# Antibody Fv variants against a DUF4440 domain-containing protein

The target was a DUF4440 domain-containing protein from the Terrabacteria group.

Target sequence: MGGMTGPDRPAAEAPVSDHDRELILGAATDYIESWLDGDAERMARCLHPDLVKRSVDLTDDGPVVDTISRDDMVDATRAGRGRRYERPYDVDLFDAYGDIATVRVWSSVYMDYLHVGRFGDTWRLVNVLWQRRPGR

Starting Fv, numbered sequentially along each chain: VH: QVQLKESGPGLVQPSQTLSLTCTVSGFLDKFSIVNWVRQATGRGLEWMGGVTGKGFRYYNSALKSRLTITRDTSKSQVFLKMHSLQSEDTATYYCARGVAFPGSDYDGMDAWGQGTTVTVSS VL: DIQMTQSPASLSASLGETVTIECRASEDIMVFLAWYQQKPGKSPQLLIYNADELHTGVPSRFSGSGSGTQYSLKINSLQSEDVASYFCQHYFTSQFTFGGGTKLELK

Backbone model:
Amino acid sequence: MGGMTGPDRPAAEAPVSDHDRELILGAATDYIESWLDGDAERMARCLHPDLVKRSVDLTDDGPVVDTISRDDMVDATRAGRGRRYERPYDVDLFDAYGDIATVRVWSSVYMDYLHVGRFGDTWRLVNVLWQRRPGR
Amino acid sequence: QVQLKESGPGLVQPSQTLSLTCTVSGFLDKFSIVNWVRQATGRGLEWMGGVTGKGFRYYNSALKSRLTITRDTSKSQVFLKMHSLQSEDTATYYCARGVAFPGSDYDGMDAWGQGTTVTVSS
Amino acid sequence: DIQMTQSPASLSASLGETVTIECRASEDIMVFLAWYQQKPGKSPQLLIYNADELHTGVPSRFSGSGSGTQYSLKINSLQSEDVASYFCQHYFTSQFTFGGGTKLELK
């Protein structure tokens, strides 16, 4: 821990193992690959039942928050909505603390900021904040 | 299957406000957008605007200043109001349903009403 | 706003011919494009969405192609019921703009 100006953070507080980091990245990978493949069962496994995706959309009445529930996302995946997009993507684990993590998925059309949580021996997506990338 | 039907006046005078109703029957997906599209006789199609199931509204920028589209979910109806009518607004007016999944992920307008003809003359 | 330019504006062809109708967008629309058929006196009907996906019940003699700014509708083995006006439409932005249309007639 370098250069802190506020209260000190314990260096080892709530550590996340290398195994858990692999599981977190695996959940994010399952999310984007299942979308691109139209694999509804794989999508369903990586999403918590209470998952909500949120975007900020501009309407003619101003900005709004639009939402996609877990079941909406699984249904859209089953319908193959993600299959039209190019496959290259990048997954970056930004931070992990105890039972929560923040991951970025950068794909051809989307920028997704994921919150991933631990549930027993699995990690699942709990929130997504996203937007469509410019020009795509 | 989704079915749509337009209703409203056939003849209106210049400077008046046009009011049209689109009545929707059958299943309407929560990501559906109900659009208004018009066509002057012998001319092309012009998208006017639309409203989603969540009430998000989108307008053709050329018409936005005089156009309001609203919905009444209790009656499965979508309304069009257009102020300051001119002779150029004479057209057949259609309502049409599309699926507009977030992120502009759209399946086209797959259900259309029969259209209602509106004539603007003095 | 993205402009949609269709060509040709009108087209005459014989039964059994293959015809192609073009649609150009002023900006990249990433295959977010639909084709509609409007027979005389009727409402438009969806033919193709996402540039190349046939809507349910559309005959396989219709096909779509393209990417970026250039898109085409192809009708193989023209039939008499194909006499109609054809419109492209983008939905890449919230301005769901139609092309100007192509009127197809029999020779």

All structures and binding effects described here were computed, not measured.

## 1. Heavy-chain D107S

Heavy-chain Asp107, in CDR-H3, formed a salt bridge with target Arg81. Bearing the D107S mutation, the binder was predicted to bind far less strongly, and the starting design remained the baseline. The variant could not be placed reliably on the target. Serine is shorter and uncharged, so the loss probably reflected a need for negative charge opposite this arginine.

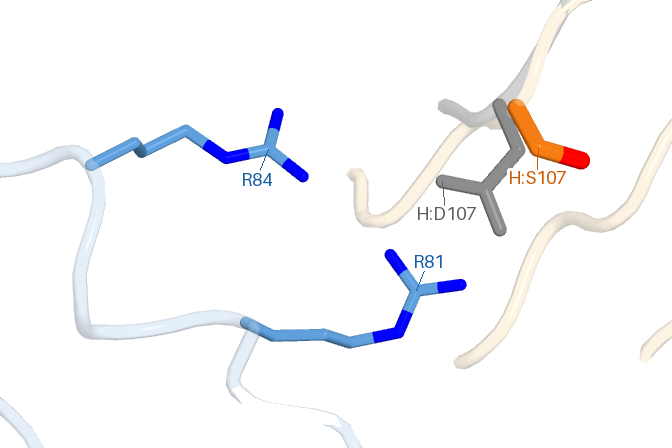
Heavy-chain D107S overlaid on the baseline pose near target Arg81 and Arg84, with the old side chain gray, the new one orange and target residues blue. Here and below, any dashes link polar atoms that lie close in one sampled model; the description keeps to bonds found in a majority of the models.

## 2. Heavy-chain D105G and light-chain F92W

Heavy-chain Asp105, in CDR-H3, formed salt bridges with target Arg81 and Arg84 and hydrogen-bonded to Arg81 through its backbone. Light-chain Phe92, in CDR-L3, lay against target Gly135 and made a backbone hydrogen bond to Arg132. Together, D105G and F92W left predicted binding about where it was, and neither was kept.

Gly105 only grazed target Arg81 and Tyr85, while Trp92 retained the backbone bond and packed against Arg132 and Arg136. Either Asp105 was dispensable or the larger ring compensated for its loss; the pair could not distinguish these readings.

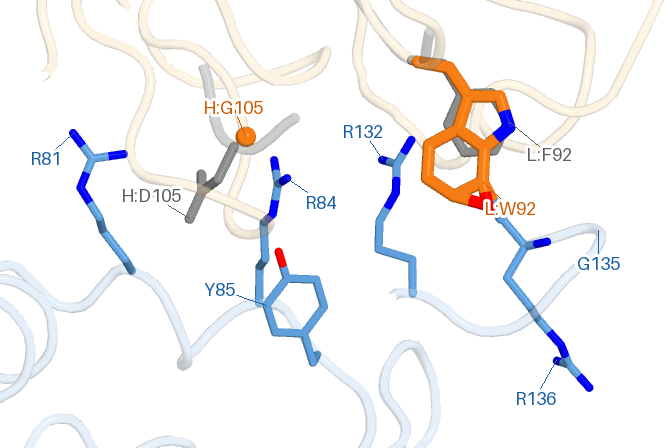
Heavy-chain D105G and light-chain F92W with target Arg81, Arg84, Tyr85, Arg132, Gly135 and Arg136.

## 3. Heavy-chain S104D

Heavy-chain Ser104, in CDR-H3, made only glancing contact with target Arg132. The short version for S104D: likely much worse binding, so it was dropped. No dependable model of the complex emerged. Despite the nearby arginine, a carboxylate may have been too bulky or too costly to strip of water here, in a loop that already carried Asp105 and Asp107.

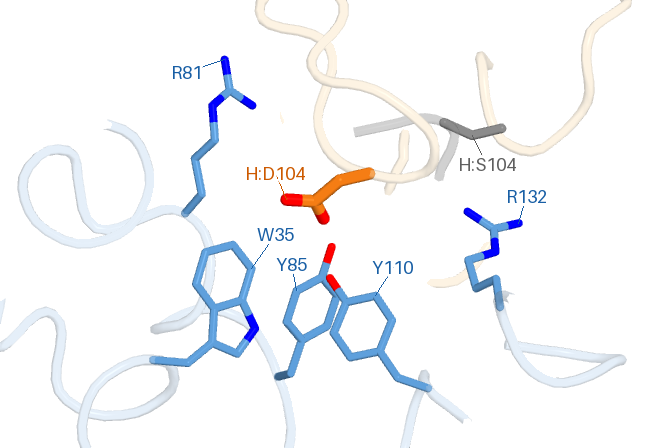
Heavy-chain S104D overlaid on the baseline pose near target Trp35, Arg81, Tyr85, Tyr110 and Arg132.

## 4. Heavy-chain Y59W

Heavy-chain Tyr59, in CDR-H2, packed against target Asp60 and hydrogen-bonded to it through the backbone. With Y59W, the binder was expected to hold the target less strongly, and the baseline stood. Trp59 preserved both contacts, but heavy-chain Arg57 lost its backbone-to-backbone bond with Asp60. The larger indole may have nudged CDR-H2 out of alignment with this target loop.

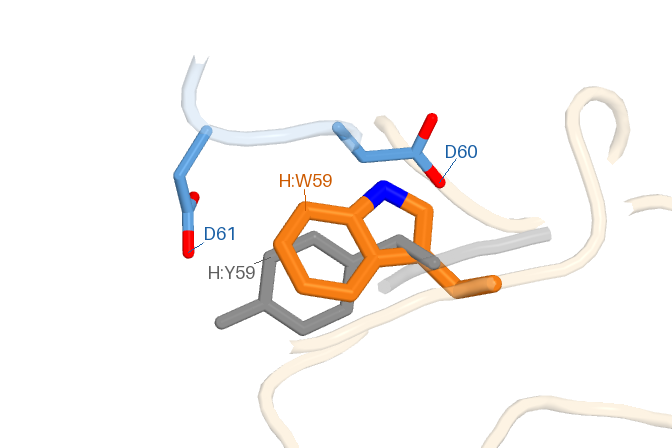
Heavy-chain Y59W with target Asp60 and Asp61.

## 5. Heavy-chain S104G and Y106F

In CDR-H3, heavy-chain Ser104 brushed target Arg132, and Tyr106 brushed target Arg81. What S104G and Y106F did to predicted binding was strengthen it greatly, and this variant became the baseline.

The new residues themselves touched little: Gly104 grazed target Arg132 and Phe106 grazed Arg84. Elsewhere, heavy-chain Asp107 gained a salt bridge with target Arg84, heavy-chain Lys30 packed against Asp72, and light-chain Met30 reached Val109. Heavy-chain Asp105 lost its backbone bond to Arg81. Glycine's flexibility or the removal of the tyrosine hydroxyl may have let the loop seat better. A preference for a small residue at 104 would also fit S104D, but neither mutation was tested alone.

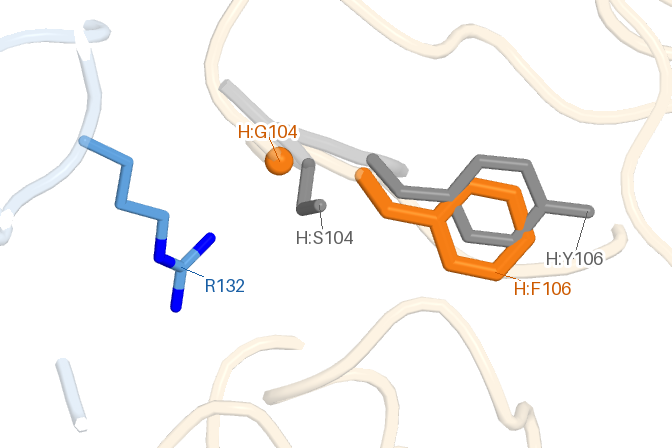
Heavy-chain S104G and Y106F with target Arg132.

## 6. Heavy-chain I33M

Heavy-chain Ile33, in CDR-H1, had no persistent contact with the target. In short, I33M likely made no difference to binding, and it was not retained. Methionine also stayed clear of the target, consistent with a harmless exchange of hydrophobic side chains outside the contact surface.

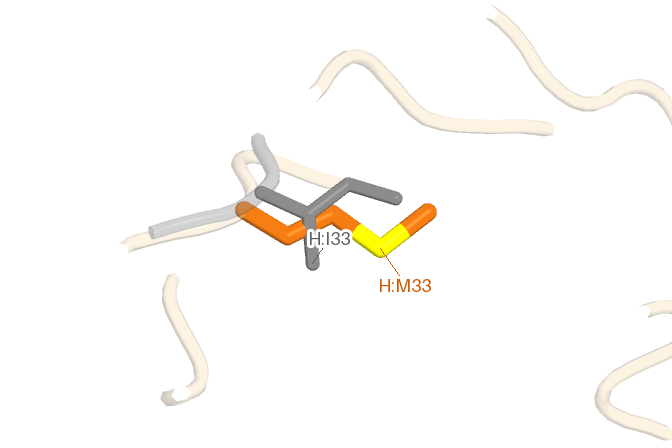
Heavy-chain I33M, with no target residue near enough to draw.

## 7. Light-chain N50A

Light-chain Asn50, in CDR-L2, rested against target Arg84. Carrying N50A, the binder had essentially unchanged predicted strength, and the baseline kept asparagine. Ala50 scarcely reached Arg84, while light-chain Met30 and Phe92 lost their packing against target Val109 and Arg136, respectively. These contacts apparently contributed little.

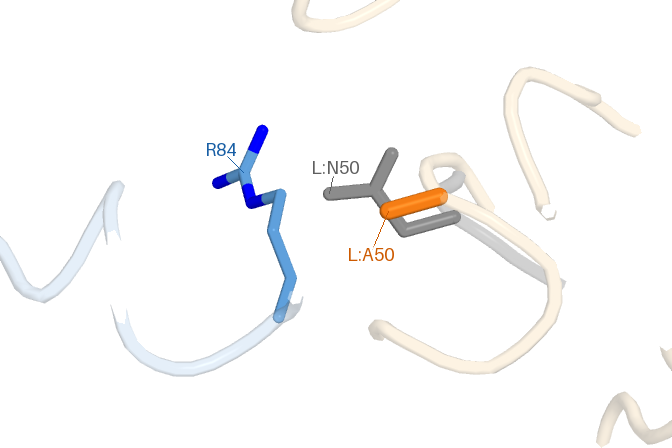
Light-chain N50A with target Arg84.

## 8. Heavy-chain D105G and D107K

Heavy-chain Asp105 and Asp107 each formed salt bridges with both target Arg81 and Arg84. The computed effect of D105G with D107K was a severe weakening of binding, and both were discarded. The model found no convincing bound arrangement.

The variant removed two negative charges and added a positive one opposite the arginines, which would be expected to turn attraction into repulsion. Because D107S alone had been very damaging and D105G had been tolerated alongside light-chain F92W, position 107 was the likelier cause.

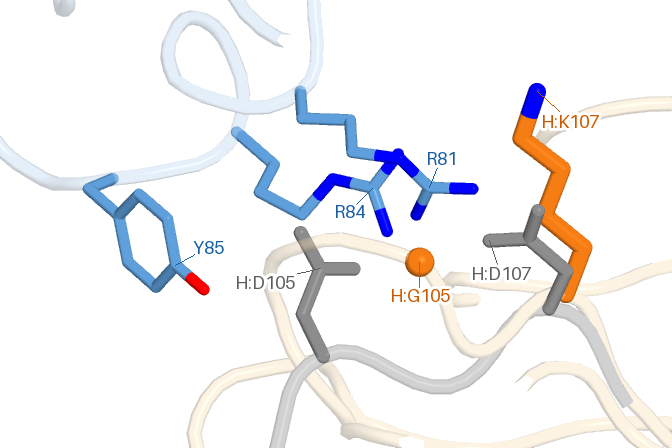
Heavy-chain D105G and D107K overlaid on the baseline pose near target Arg81, Arg84 and Tyr85.

## 9. Heavy-chain F31W

Heavy-chain Phe31, in CDR-H1, packed against target Asp72 in a helix. The verdict on F31W was likely no change in binding, and it was set aside. Trp31 touched the same residue, while heavy-chain Lys30 lost its packing there and Asp107 lost its salt bridge with target Arg84. The site seemed to accommodate a larger ring without rewarding it.

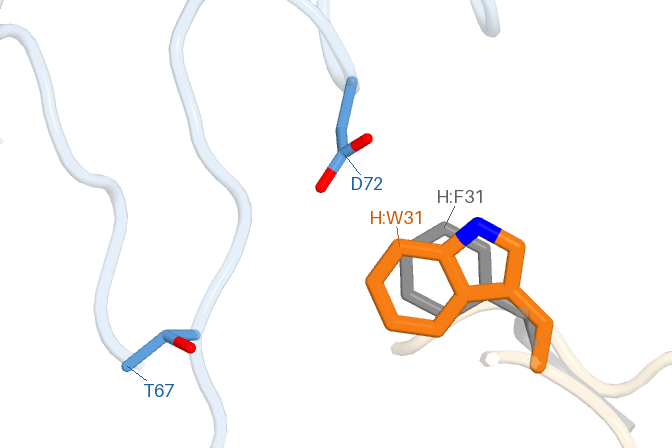
Heavy-chain F31W with target Thr67 and Asp72.

## 10. Heavy-chain G53T

Heavy-chain Gly53, in CDR-H2, made no lasting target contact. Bearing G53T, the binder was predicted to bind more strongly, and the mutation joined the baseline. Thr53 did not engage the target either, and the only added contact was between light-chain Met30 and target Glu86. Threonine may have steadied CDR-H2, but the contacts did not explain the gain.

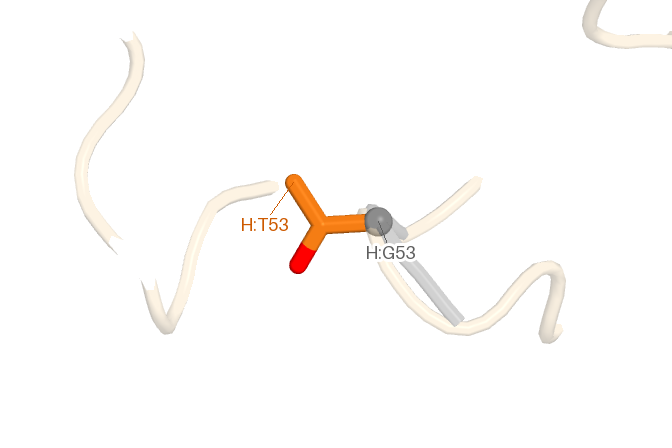
Heavy-chain G53T, with no target residue within drawing range.

## 11. Heavy-chain G108P

Heavy-chain Gly108 followed Asp107 in CDR-H3 and had no regular contact with the target. What G108P did to modelled binding was strengthen it, so it was carried forward.

Pro108 also stayed off the target, but the loop's backbone hydrogen bonds shifted. Heavy-chain Gly103 switched from target Arg132 to Asp57, and Gly104 took over the bond to Arg132. Heavy-chain Phe31 gained packing against target Ile68, while Lys54 lost one hydrogen bond to Thr67. Proline restricts backbone rotation and may have held CDR-H3 in a shape suited to the site.

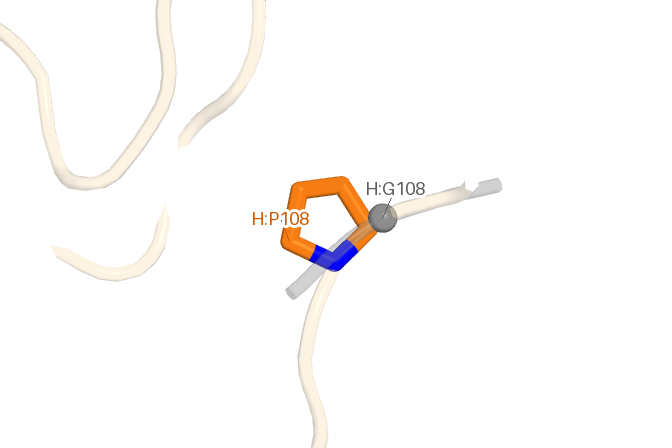
Heavy-chain G108P, with no target residue close enough to show.

## 12. Light-chain T93S

Light-chain Thr93, in CDR-L3, lightly touched target Arg132 and Arg136. The short version for T93S: likely unchanged binding, and the baseline stayed. Ser93 hydrogen-bonded to the backbone of Arg136, and heavy-chain Gly103 regained its bond to Arg132. However, light-chain Phe92 lost its own bond to Arg132, and heavy-chain Phe31 moved off target Ile68. The gains and losses plausibly cancelled.

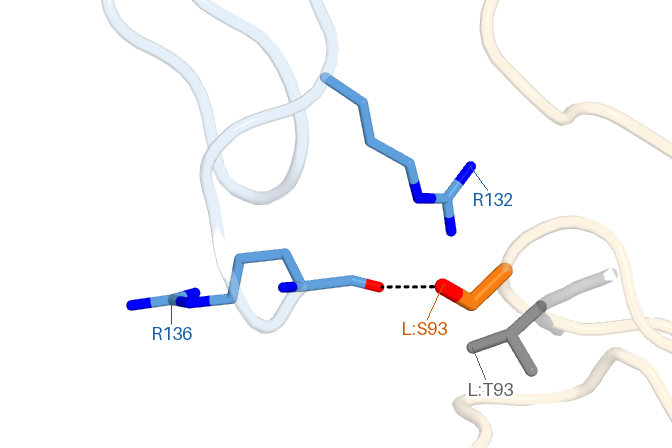
Light-chain T93S with target Arg132 and Arg136.

## 13. Heavy-chain R57Q

Heavy-chain Arg57, in CDR-H2, formed a salt bridge with target Asp61 and a backbone-to-backbone bond with Asp60. With R57Q, the binder was expected to bind about as strongly as before, and the mutation was not adopted. Gln57 kept only the backbone bond. The salt bridge therefore seemed to add little, as is common for charge pairs exposed to water.

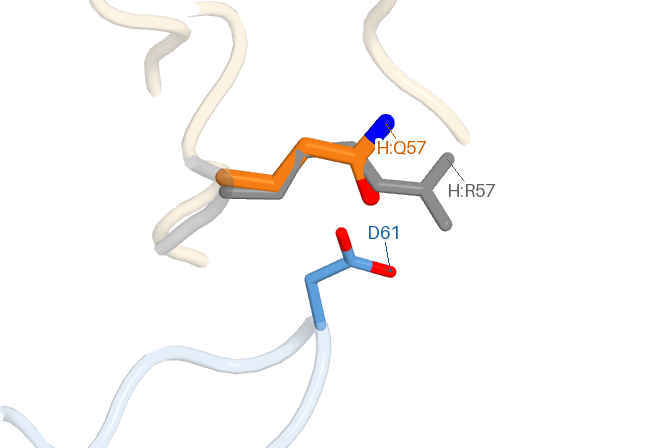
Heavy-chain R57Q with target Asp61.

## 14. Heavy-chain K54I

Heavy-chain Lys54, in CDR-H2, packed against target Asp66, formed a salt bridge with it and hydrogen-bonded to the backbone of Thr67. K54I left computed binding much as it was, and lysine was retained. Ile54 merely skimmed Asp66. Heavy-chain Arg57 gained packing against target Asp61, and Phe31 lost contact with Ile68. The lysine's polar bonds may have done little more than repay the cost of shedding water.

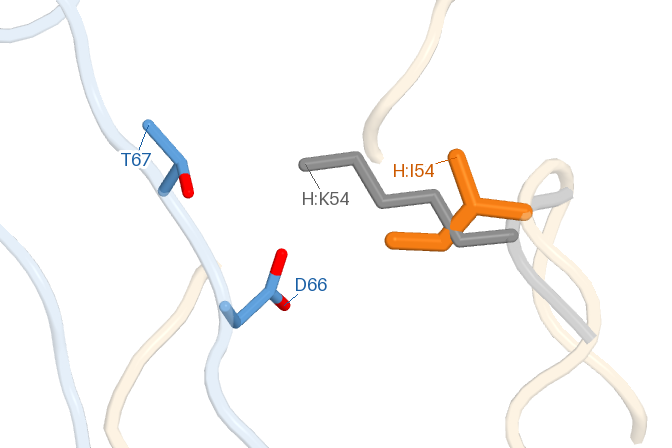
Heavy-chain K54I with target Asp66 and Thr67.

## 15. Heavy-chain R57F and light-chain F32S

Heavy-chain Arg57 bonded to target Asp60 and Asp61, while light-chain Phe32, in CDR-L1, packed against target Arg84 and Tyr85. For R57F with F32S, the outcome was likely worse binding, and neither was kept.

Phe57 kept the backbone bond but not the salt bridge, and Ser32 hardly reached Arg84. Around that arginine, heavy-chain Asp107 lost its salt bridge, light-chain Asn50 traded packing for a hydrogen bond, and light-chain Tyr91 came into contact. Since R57Q had been tolerated, loss of the light-chain ring was the more plausible cause, although a penalty from Phe57 could not be excluded.

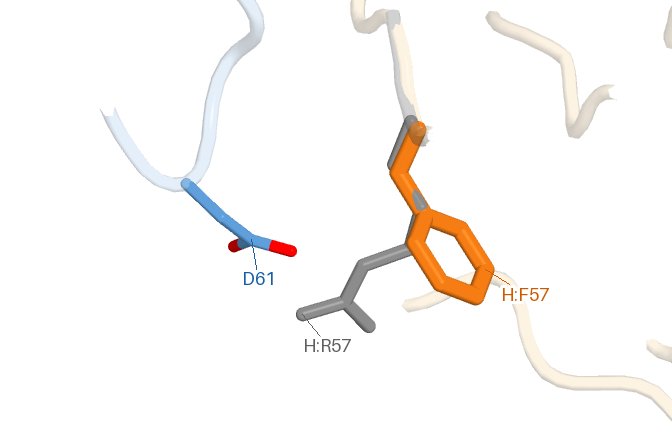
Heavy-chain R57F with target Asp61.

## 16. Heavy-chain Y58K

Heavy-chain Tyr58, in CDR-H2, lay against target Thr59. Bearing Y58K, the binder showed about the same predicted strength, and the baseline was unchanged. Lys58 grazed target Leu58 and Asp60 without forming a salt bridge. The tyrosine's packing appeared dispensable, and a positive charge near this acidic loop brought no evident benefit.

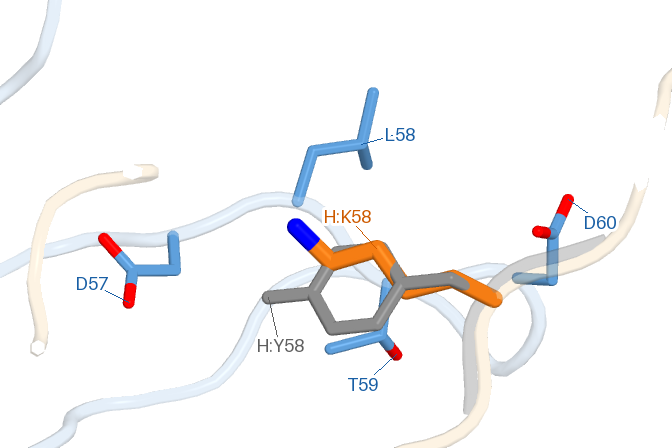
Heavy-chain Y58K with target Asp57, Leu58, Thr59 and Asp60.

## The resulting design and what the target favors

The best design was variant 11, carrying heavy-chain G53T, S104G, Y106F and G108P. It was predicted to bind far more strongly than the starting Fv, with a confidently modelled interface.

Final sequence: VH: QVQLKESGPGLVQPSQTLSLTCTVSGFLDKFSIVNWVRQATGRGLEWMGGVTTKGFRYYNSALKSRLTITRDTSKSQVFLKMHSLQSEDTATYYCARGVAFPGGDFDPMDAWGQGTTVTVSS VL: DIQMTQSPASLSASLGETVTIECRASEDIMVFLAWYQQKPGKSPQLLIYNADELHTGVPSRFSGSGSGTQYSLKINSLQSEDVASYFCQHYFTSQFTFGGGTKLELK

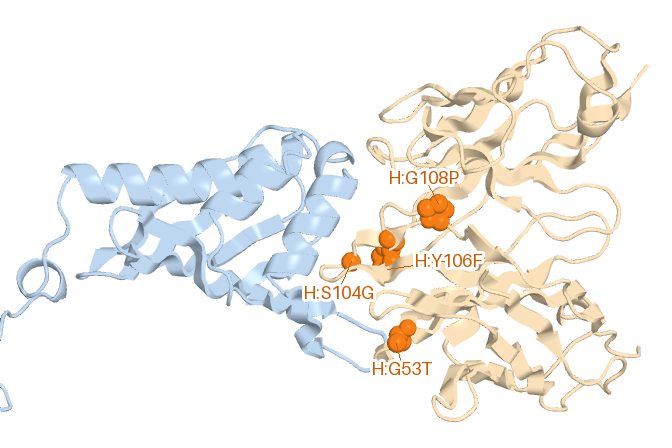
The final complex, with the target pale blue, the binder pale orange and side chains differing from the start shown as orange spheres.

The predictions favored, above all, an acidic residue at heavy-chain 107 facing target Arg81 and Arg84, with Asp105 apparently in a supporting role. They also favored CDR-H3 with Gly104 and Phe106 together, plus Pro108, an arrangement whose backbone bonded to target Asp57, Tyr110 and Arg132. With Thr53 in CDR-H2, these gains seemed to come from loop shape more than from new side-chain contacts.

Hydrophobic packing came from heavy-chain Phe101 and Pro102 around target Ile68, Ala76 and Trp130, and from Phe56 against Thr59, Val64 and Asp66, though none of these binder positions was varied. The predictions also leaned toward keeping an aromatic at light-chain 32, against target Arg84 and Tyr85, and preserving the CDR-H2 backbone bonds to target Asp60. The charges at heavy-chain 54 and 57 were individually replaceable.

The changes they disfavored were serine or, probably, a positive charge at heavy-chain 107, aspartate at 104, and tryptophan at 59.